User: An arginine on one helix of my target faces a cluster of acidic binder residues. The target is an HTH luxR-type domain-containing protein from Actinomycetes, possibly just one domain of it.

Target: MPRILRSHTGPRTEARPSVLTAQELQIAGLASRGLSNKQIGERLNLSHRTVSTHLYKIFPKLGIASRTELRAALDAGGPPSDGAGRDIS

Starting minibinder: SPAEFLRVFKRAKRLIKKFARRIVEELGNEEAAELILEDEELPEEIAEVKEGEMSFERLMRMSRIQYEDLFESERQVERFLELYREFVEEVLQ

The predicted pose of the binder on its target:
């Protein structure tokens, strides 16, 4: 008789819940690398104001008050993510 | 009220040009001035503050997030935010 591994408490546990959505991570990552709100918007097809609205929601989720804190806050979740250029293949 | 919203909205549209000019004259930042003039939502948001649908504090915090990346020093950011506050307060008078 298999122990109840998933049926009763069968939560679909993600590896780790993300504080930020995928789009929020994308915006925060670009901002942490020094891109302006306008530059981020150009890359993502968003207005600079829309980028700002996302950052307004992102900052409290990360417990920070300014964009200069973004890199440290994102690095606290793991190694620096510079790896877009050397995608794992 | 709709009439008060429109009055504040139109006042913001008039005064935003003066604010944009001050940004250029005091801070030398034409990009920030252009983004201010192009912000179609800002006059509406100030009118929403007057109507109690937007908080003044949220508007000020958003302004920092919207524009701080355009300036090279915290001193310039602080001066910009002072000008921004003065503009909003003048519209709301």

How do they meet?

Reply: That arginine, target R49, forms salt bridges with binder D39, E41 and E45. The binder's fourth helix lies across target S52, T53, L55, Y56 and F59 and reaches N37 and R67. All structures and binding effects here are computed, not measured. Each variant is made from the template, the best design so far.

User: Binder E41 pairs with target R49, while D69 bonds to the target's N37 backbone and pairs with R67. Does E41→Y/D69→N hurt binding?

Reply: Yes, it badly hurts predicted binding, and no reliable pose emerges. Removing two charges that face arginines is a plausible cause.

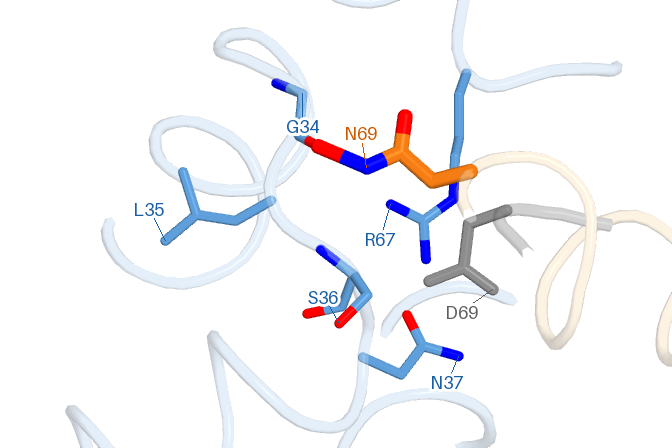
Binder D69→N near target S36, N37 and R67, with the old side chain gray, the new one orange and target residues blue. Dashes in these pictures mark polar contacts in a single prediction; a bond that most other predictions lack is treated as absent in the text.

User: Binder E45 pairs with target R49, and M62 rests on target S52, T53 and Y56. How does binding shift, if at all, with E45→D/M62→F?

Reply: It shifts sharply upward in the prediction, making this the template. D45 keeps the salt bridge, and F62 adds R49 to methionine's contacts. The ring may fill this surface better, though either mutation could contribute.

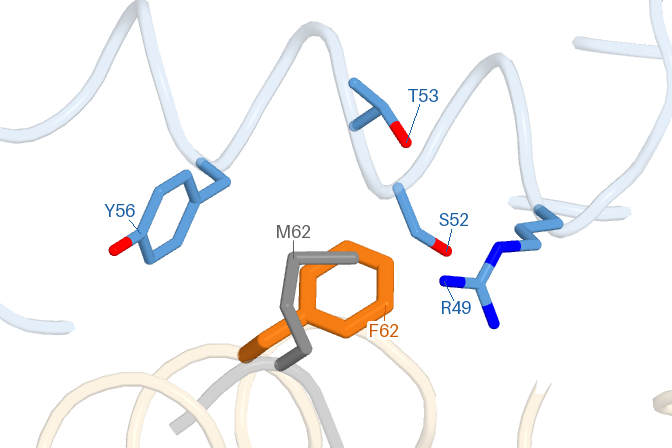
Binder M62→F beside target R49, S52, T53 and Y56.

User: Binder Q66 touches target S52, and its backbone bonds to N37 and H48. Is D45→E/F62→M/Q66→E expected to enhance or reduce affinity?

Reply: It is expected to reduce it greatly. E45 and E66 both pair with target R49, but M62 reaches only Y56. The extra salt bridge apparently cannot make up for lost packing.

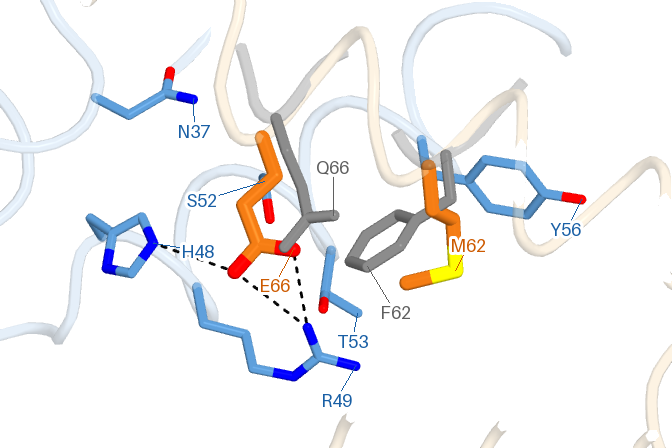
Binder Q66→E/F62→M among target N37, H48, R49, S52 and Y56.

User: Binder E41 and F62 both touch target R49, while R64 has no steady partner. With E41→K/F62→I/R64→E, would binding get stronger?

Reply: No, it is predicted to weaken markedly. K41 puts a positive charge against target R49, losing the salt bridge, and I62 touches only Y56. Both changes probably cost something.

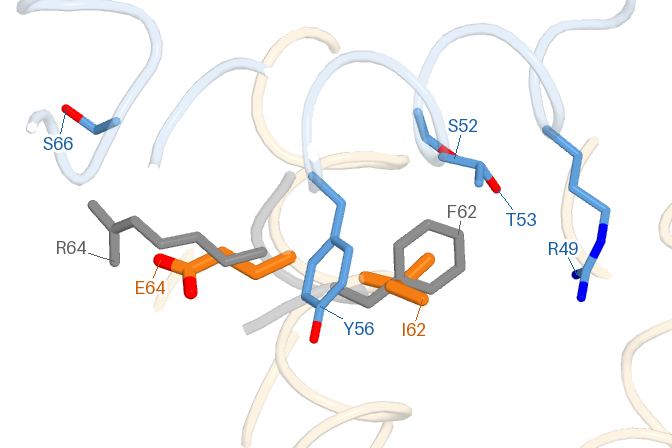
Binder F62→I/R64→E with target R49, S52, T53, Y56 and S66.

User: Binder D39, in a loop, pairs with target R49, and D69 bonds to the N37 backbone. Up, down or flat for D39→E/D69→Q?

Reply: Far down, as modelled. E39 keeps its salt bridge, but Q69 loses the hydrogen bond, and binder Q66 loses its backbone bonds too. Glutamine may be too long for this spot.

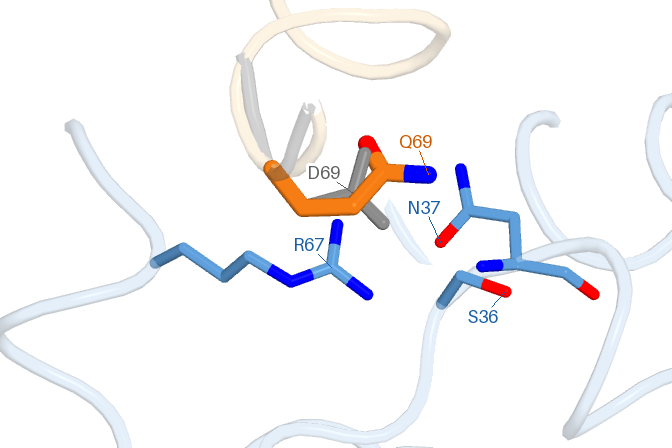
Binder D69→Q near target S36, N37 and R67, with the old binder laid onto the new pose.

User: Binder L42 grazes target R49, and F62 spans the patch from R49 to Y56. Does L42→F/F62→L hurt?

Reply: Yes, predicted binding suffers heavily. With no dependable pose, I cannot separate losing the ring at 62 from adding bulk at 42.

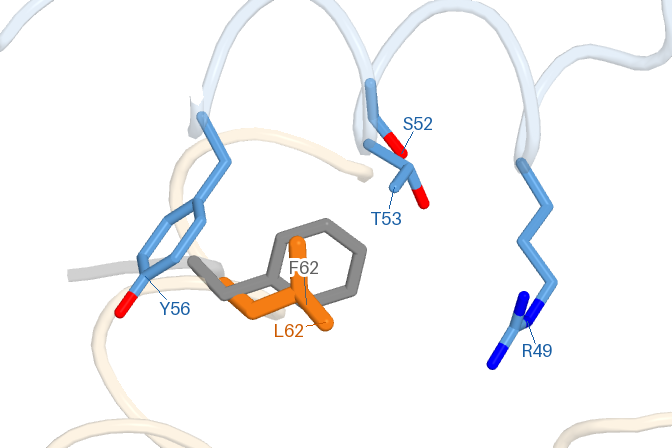
Binder F62→L beside target R49, S52, T53 and Y56.

User: Binder Y67 leans on target H48, next to the patch under F62. How does binding shift with F62→T/Y67→S?

Reply: Computed binding shifts steeply downward, and the binder's placement becomes uncertain. Two small polar residues probably cannot cover what the rings cover.

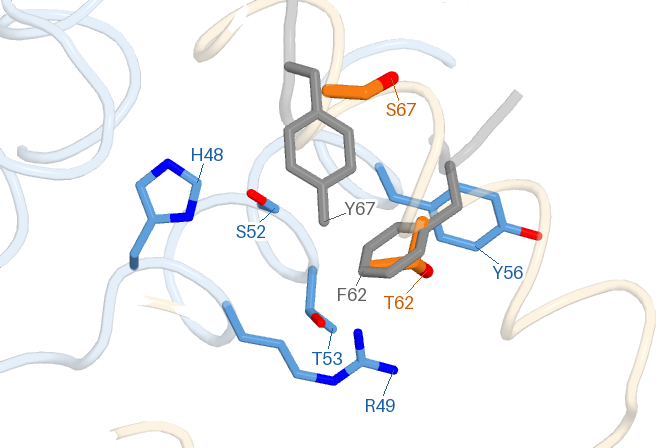
Binder F62→T/Y67→S with target H48, R49, S52, T53 and Y56.

User: Binder L35 also touches target H48, while D45 and F62 meet R49. Should L35→F/D45→E/F62→Y enhance or reduce affinity?

Reply: A large reduction is expected, with no trustworthy pose to explain it. Tyrosine's hydroxyl or the larger residue at 35 might crowd the interface.

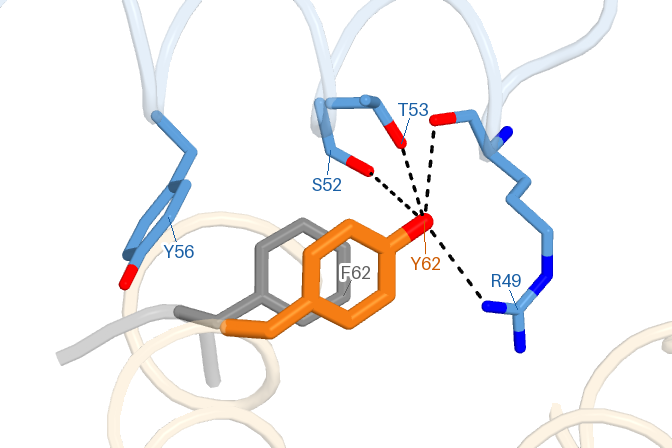
Binder F62→Y beside target R49, S52, T53 and Y56.

User: Binder D45 pairs with target R49, and E68 brushes F59 and R67. Would D45→N/E68→D strengthen binding?

Reply: No, it would weaken considerably, by prediction. Binder D68 and D69 gain salt bridges to target R67, but N45 only hydrogen-bonds to R49, and binder Q66 loses its bond to N37. Charge at 45 may matter more than those gains.

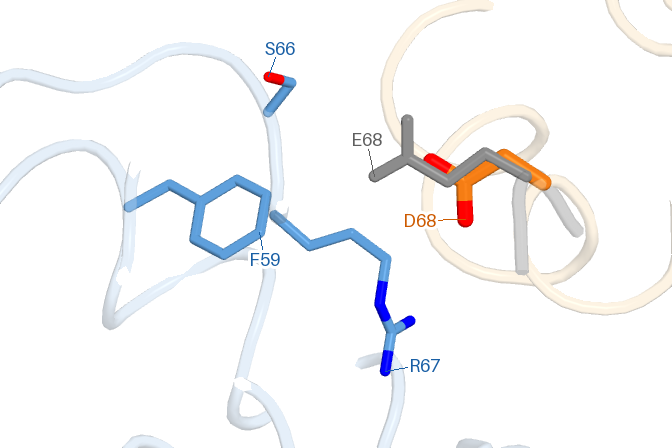
Binder E68→D near target F59, S66 and R67.

User: Binder I65 sits against target L55, Y56 and F59, while M54 and Q76 lack steady contacts. Up, down or flat for M54→L/I65→V/Q76→L?

Reply: Up in the prediction, and all three mutations join the template. V65 keeps those contacts and adds target S52, L54 reaches target P2 and L5, and L76 still has no partner. The smaller valine may seat better, but its effect is not isolated.

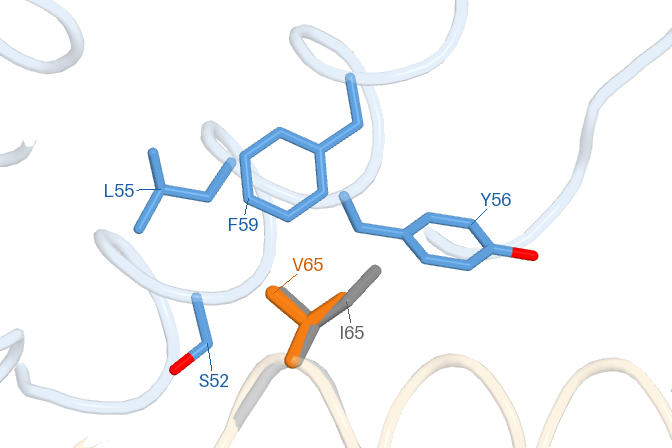
Binder I65→V against target S52, L55, Y56 and F59, with the old binder overlaid on the new pose.

User: Binder D45 pairs with target R49, E53 skims P2, and Y67 touches H48. Does D45→T/E53→R/Y67→K hurt?

Reply: Yes, modelled binding falls severely, leaving no convincing pose. Removing acids and adding bases likely suits this arginine-bearing site poorly, and a ring is lost too.

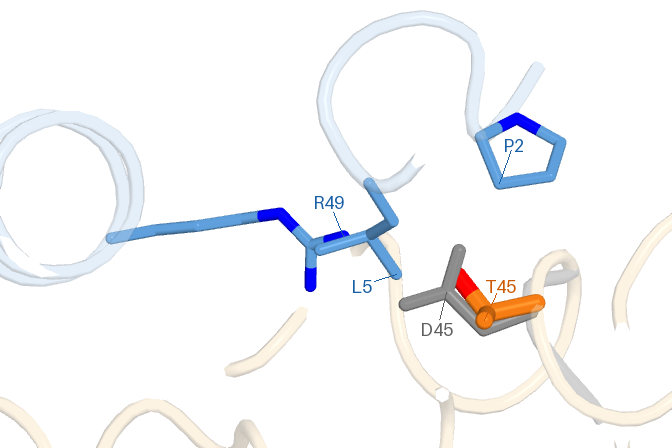
Binder D45→T near target P2, L5 and R49, with the variant laid onto the earlier design's pose.

User: Binder R58, on the fourth helix, makes only glancing contact with target L5 and Y56. How does binding shift with R58→D?

Reply: Predicted binding shifts upward, so D58 enters the template. It hydrogen-bonds to target Y56, while binder R61 moves its own bond to that tyrosine's backbone. This lone mutation earns the credit, probably because the short carboxylate can accept a bond from the tyrosine hydroxyl.

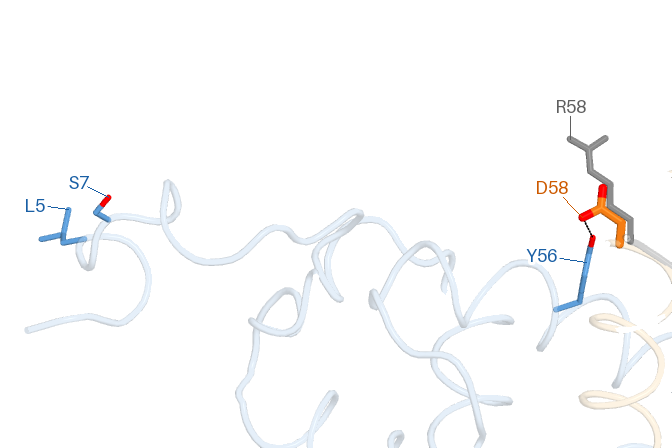
Binder R58→D near target L5, S7 and Y56.

User: Binder E31 grazes target K38, while D39 and F62 contact R49. Would E31→D/D39→K/F62→I make binding stronger?

Reply: No, it is predicted to become much weaker, with no settled pose. K39 may repel target R49, and isoleucine lacks the ring's broad face.

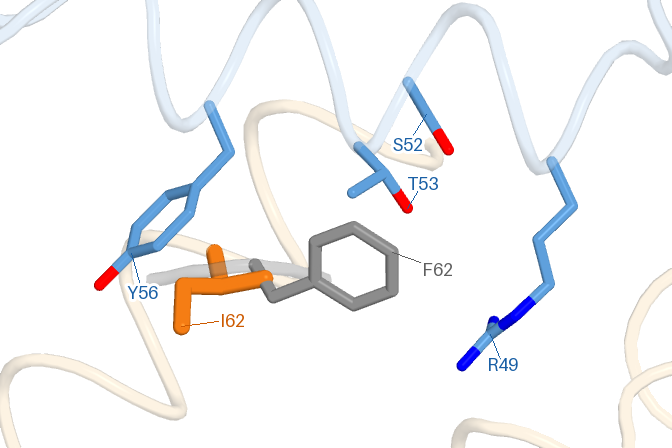
Binder F62→I beside target R49, S52, T53 and Y56.

User: Binder V65 nestles among target S52, L55, Y56 and F59. Up, down or flat for V65→Q?

Reply: Far down, as computed. Q65 still touches the last three, but binder Q66 loses its bond to target N37, and Y67 leaves H48. A longer, polar side chain on this hydrophobic patch seems to displace the helix.

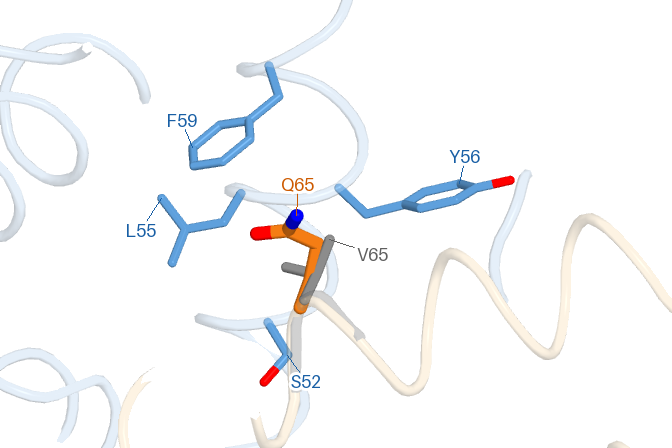
Binder V65→Q against target S52, L55, Y56 and F59, with the old binder overlaid on the new pose.

User: Binder R61, E68 and D69 bond to the backbones of target Y56, R67 and N37, respectively. Does R61→V/E68→A/D69→A hurt?

Reply: Yes, expected binding drops greatly, and no pose is credible. None of the new side chains can form those hydrogen bonds, which may explain it.

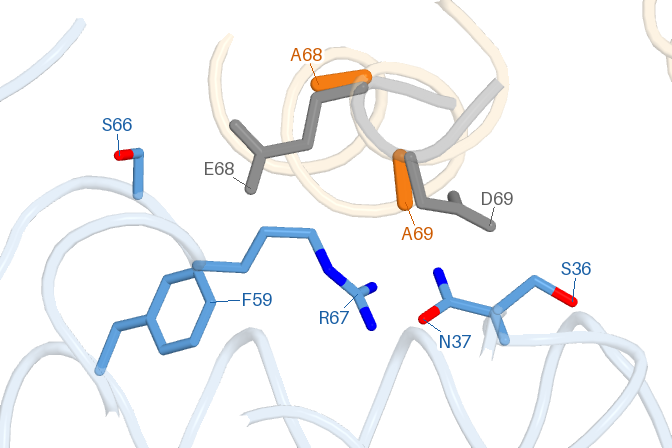
Binder E68→A/D69→A near target S36, N37, S66 and R67, with the variant laid onto the earlier design's pose.

User: Binder E57 has no steady contact, while E68 and D69 both touch target R67. Is E57→L/E68→Q/D69→E expected to enhance or reduce affinity?

Reply: It is expected to reduce it substantially. Q68 hardly reaches target R67, and binder R61 and Q66 lose bonds to Y56 and N37. E69 keeps its N37 bond and pairs with R67, suggesting that an acid at 69 is not enough to preserve the surrounding fit.

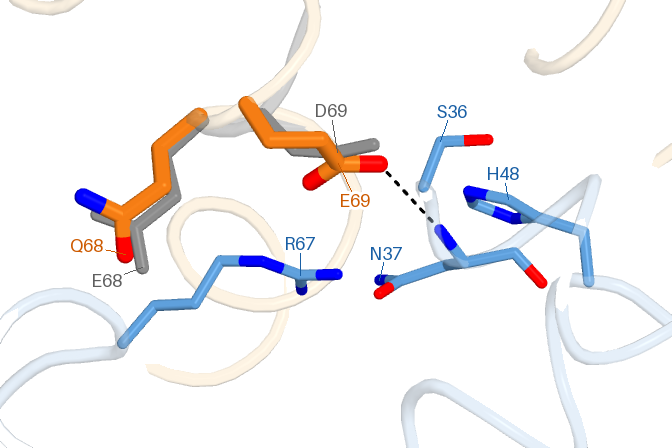
Binder E68→Q/D69→E near target S36, N37, H48 and R67, with the old binder overlaid on the new pose.

User: Binder F9 and K10 lack steady contacts, while R61 rests on target Y56 and bonds to its backbone. Would F9→V/K10→R/R61→F strengthen binding?

Reply: No, predicted binding stays about the same, and the template stands. F61 lies against target Y56 and F59, perhaps offsetting the hydrogen bonds to Y56 lost from binder positions 58 and 61.

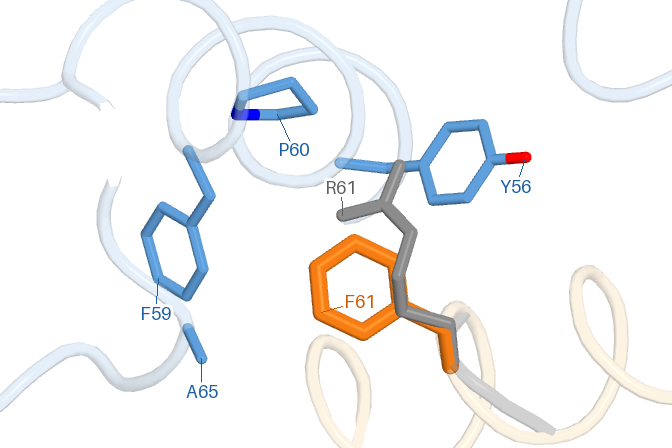
Binder R61→F near target Y56, F59, P60 and A65, with the old binder overlaid on the new pose.

User: Which design comes out best, and what does this target want?

Reply: The best carries E45→D/M54→L/R58→D/M62→F/I65→V/Q76→L and is predicted to bind far better than the start.

Its sequence: SPAEFLRVFKRAKRLIKKFARRIVEELGNEEAAELILEDEELPEDIAEVKEGELSFEDLMRFSRVQYEDLFESERLVERFLELYREFVEEVLQ

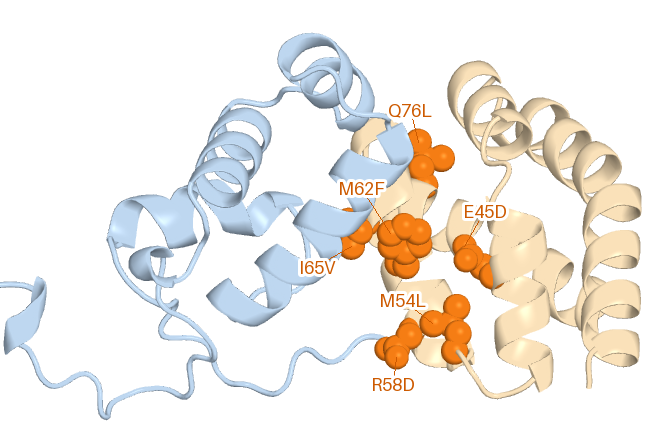
The final complex, with the target pale blue, the binder pale orange and side chains that differ from the start as orange spheres.

The predictions favor acids at binder positions 39, 41 and 45 around target R49. Along the fourth helix, they favor phenylalanine at 62 across target R49 to Y56, a compact hydrophobic residue at 65 against L55 and F59, and aspartate at 58 bonding to Y56. Binder L35 and Y67 cover target H48, while binder E68 and D69 hold the target backbone at R67 and N37. Position 61 appears to accept either arginine or phenylalanine.

They disfavor neutralizing or reversing the acids around target R49, putting a long polar residue at binder position 65, and replacing F62, Y67, E68 or D69. Only positions 58 and 65 are tested by single mutations, so the other preferences are inferred from combinations.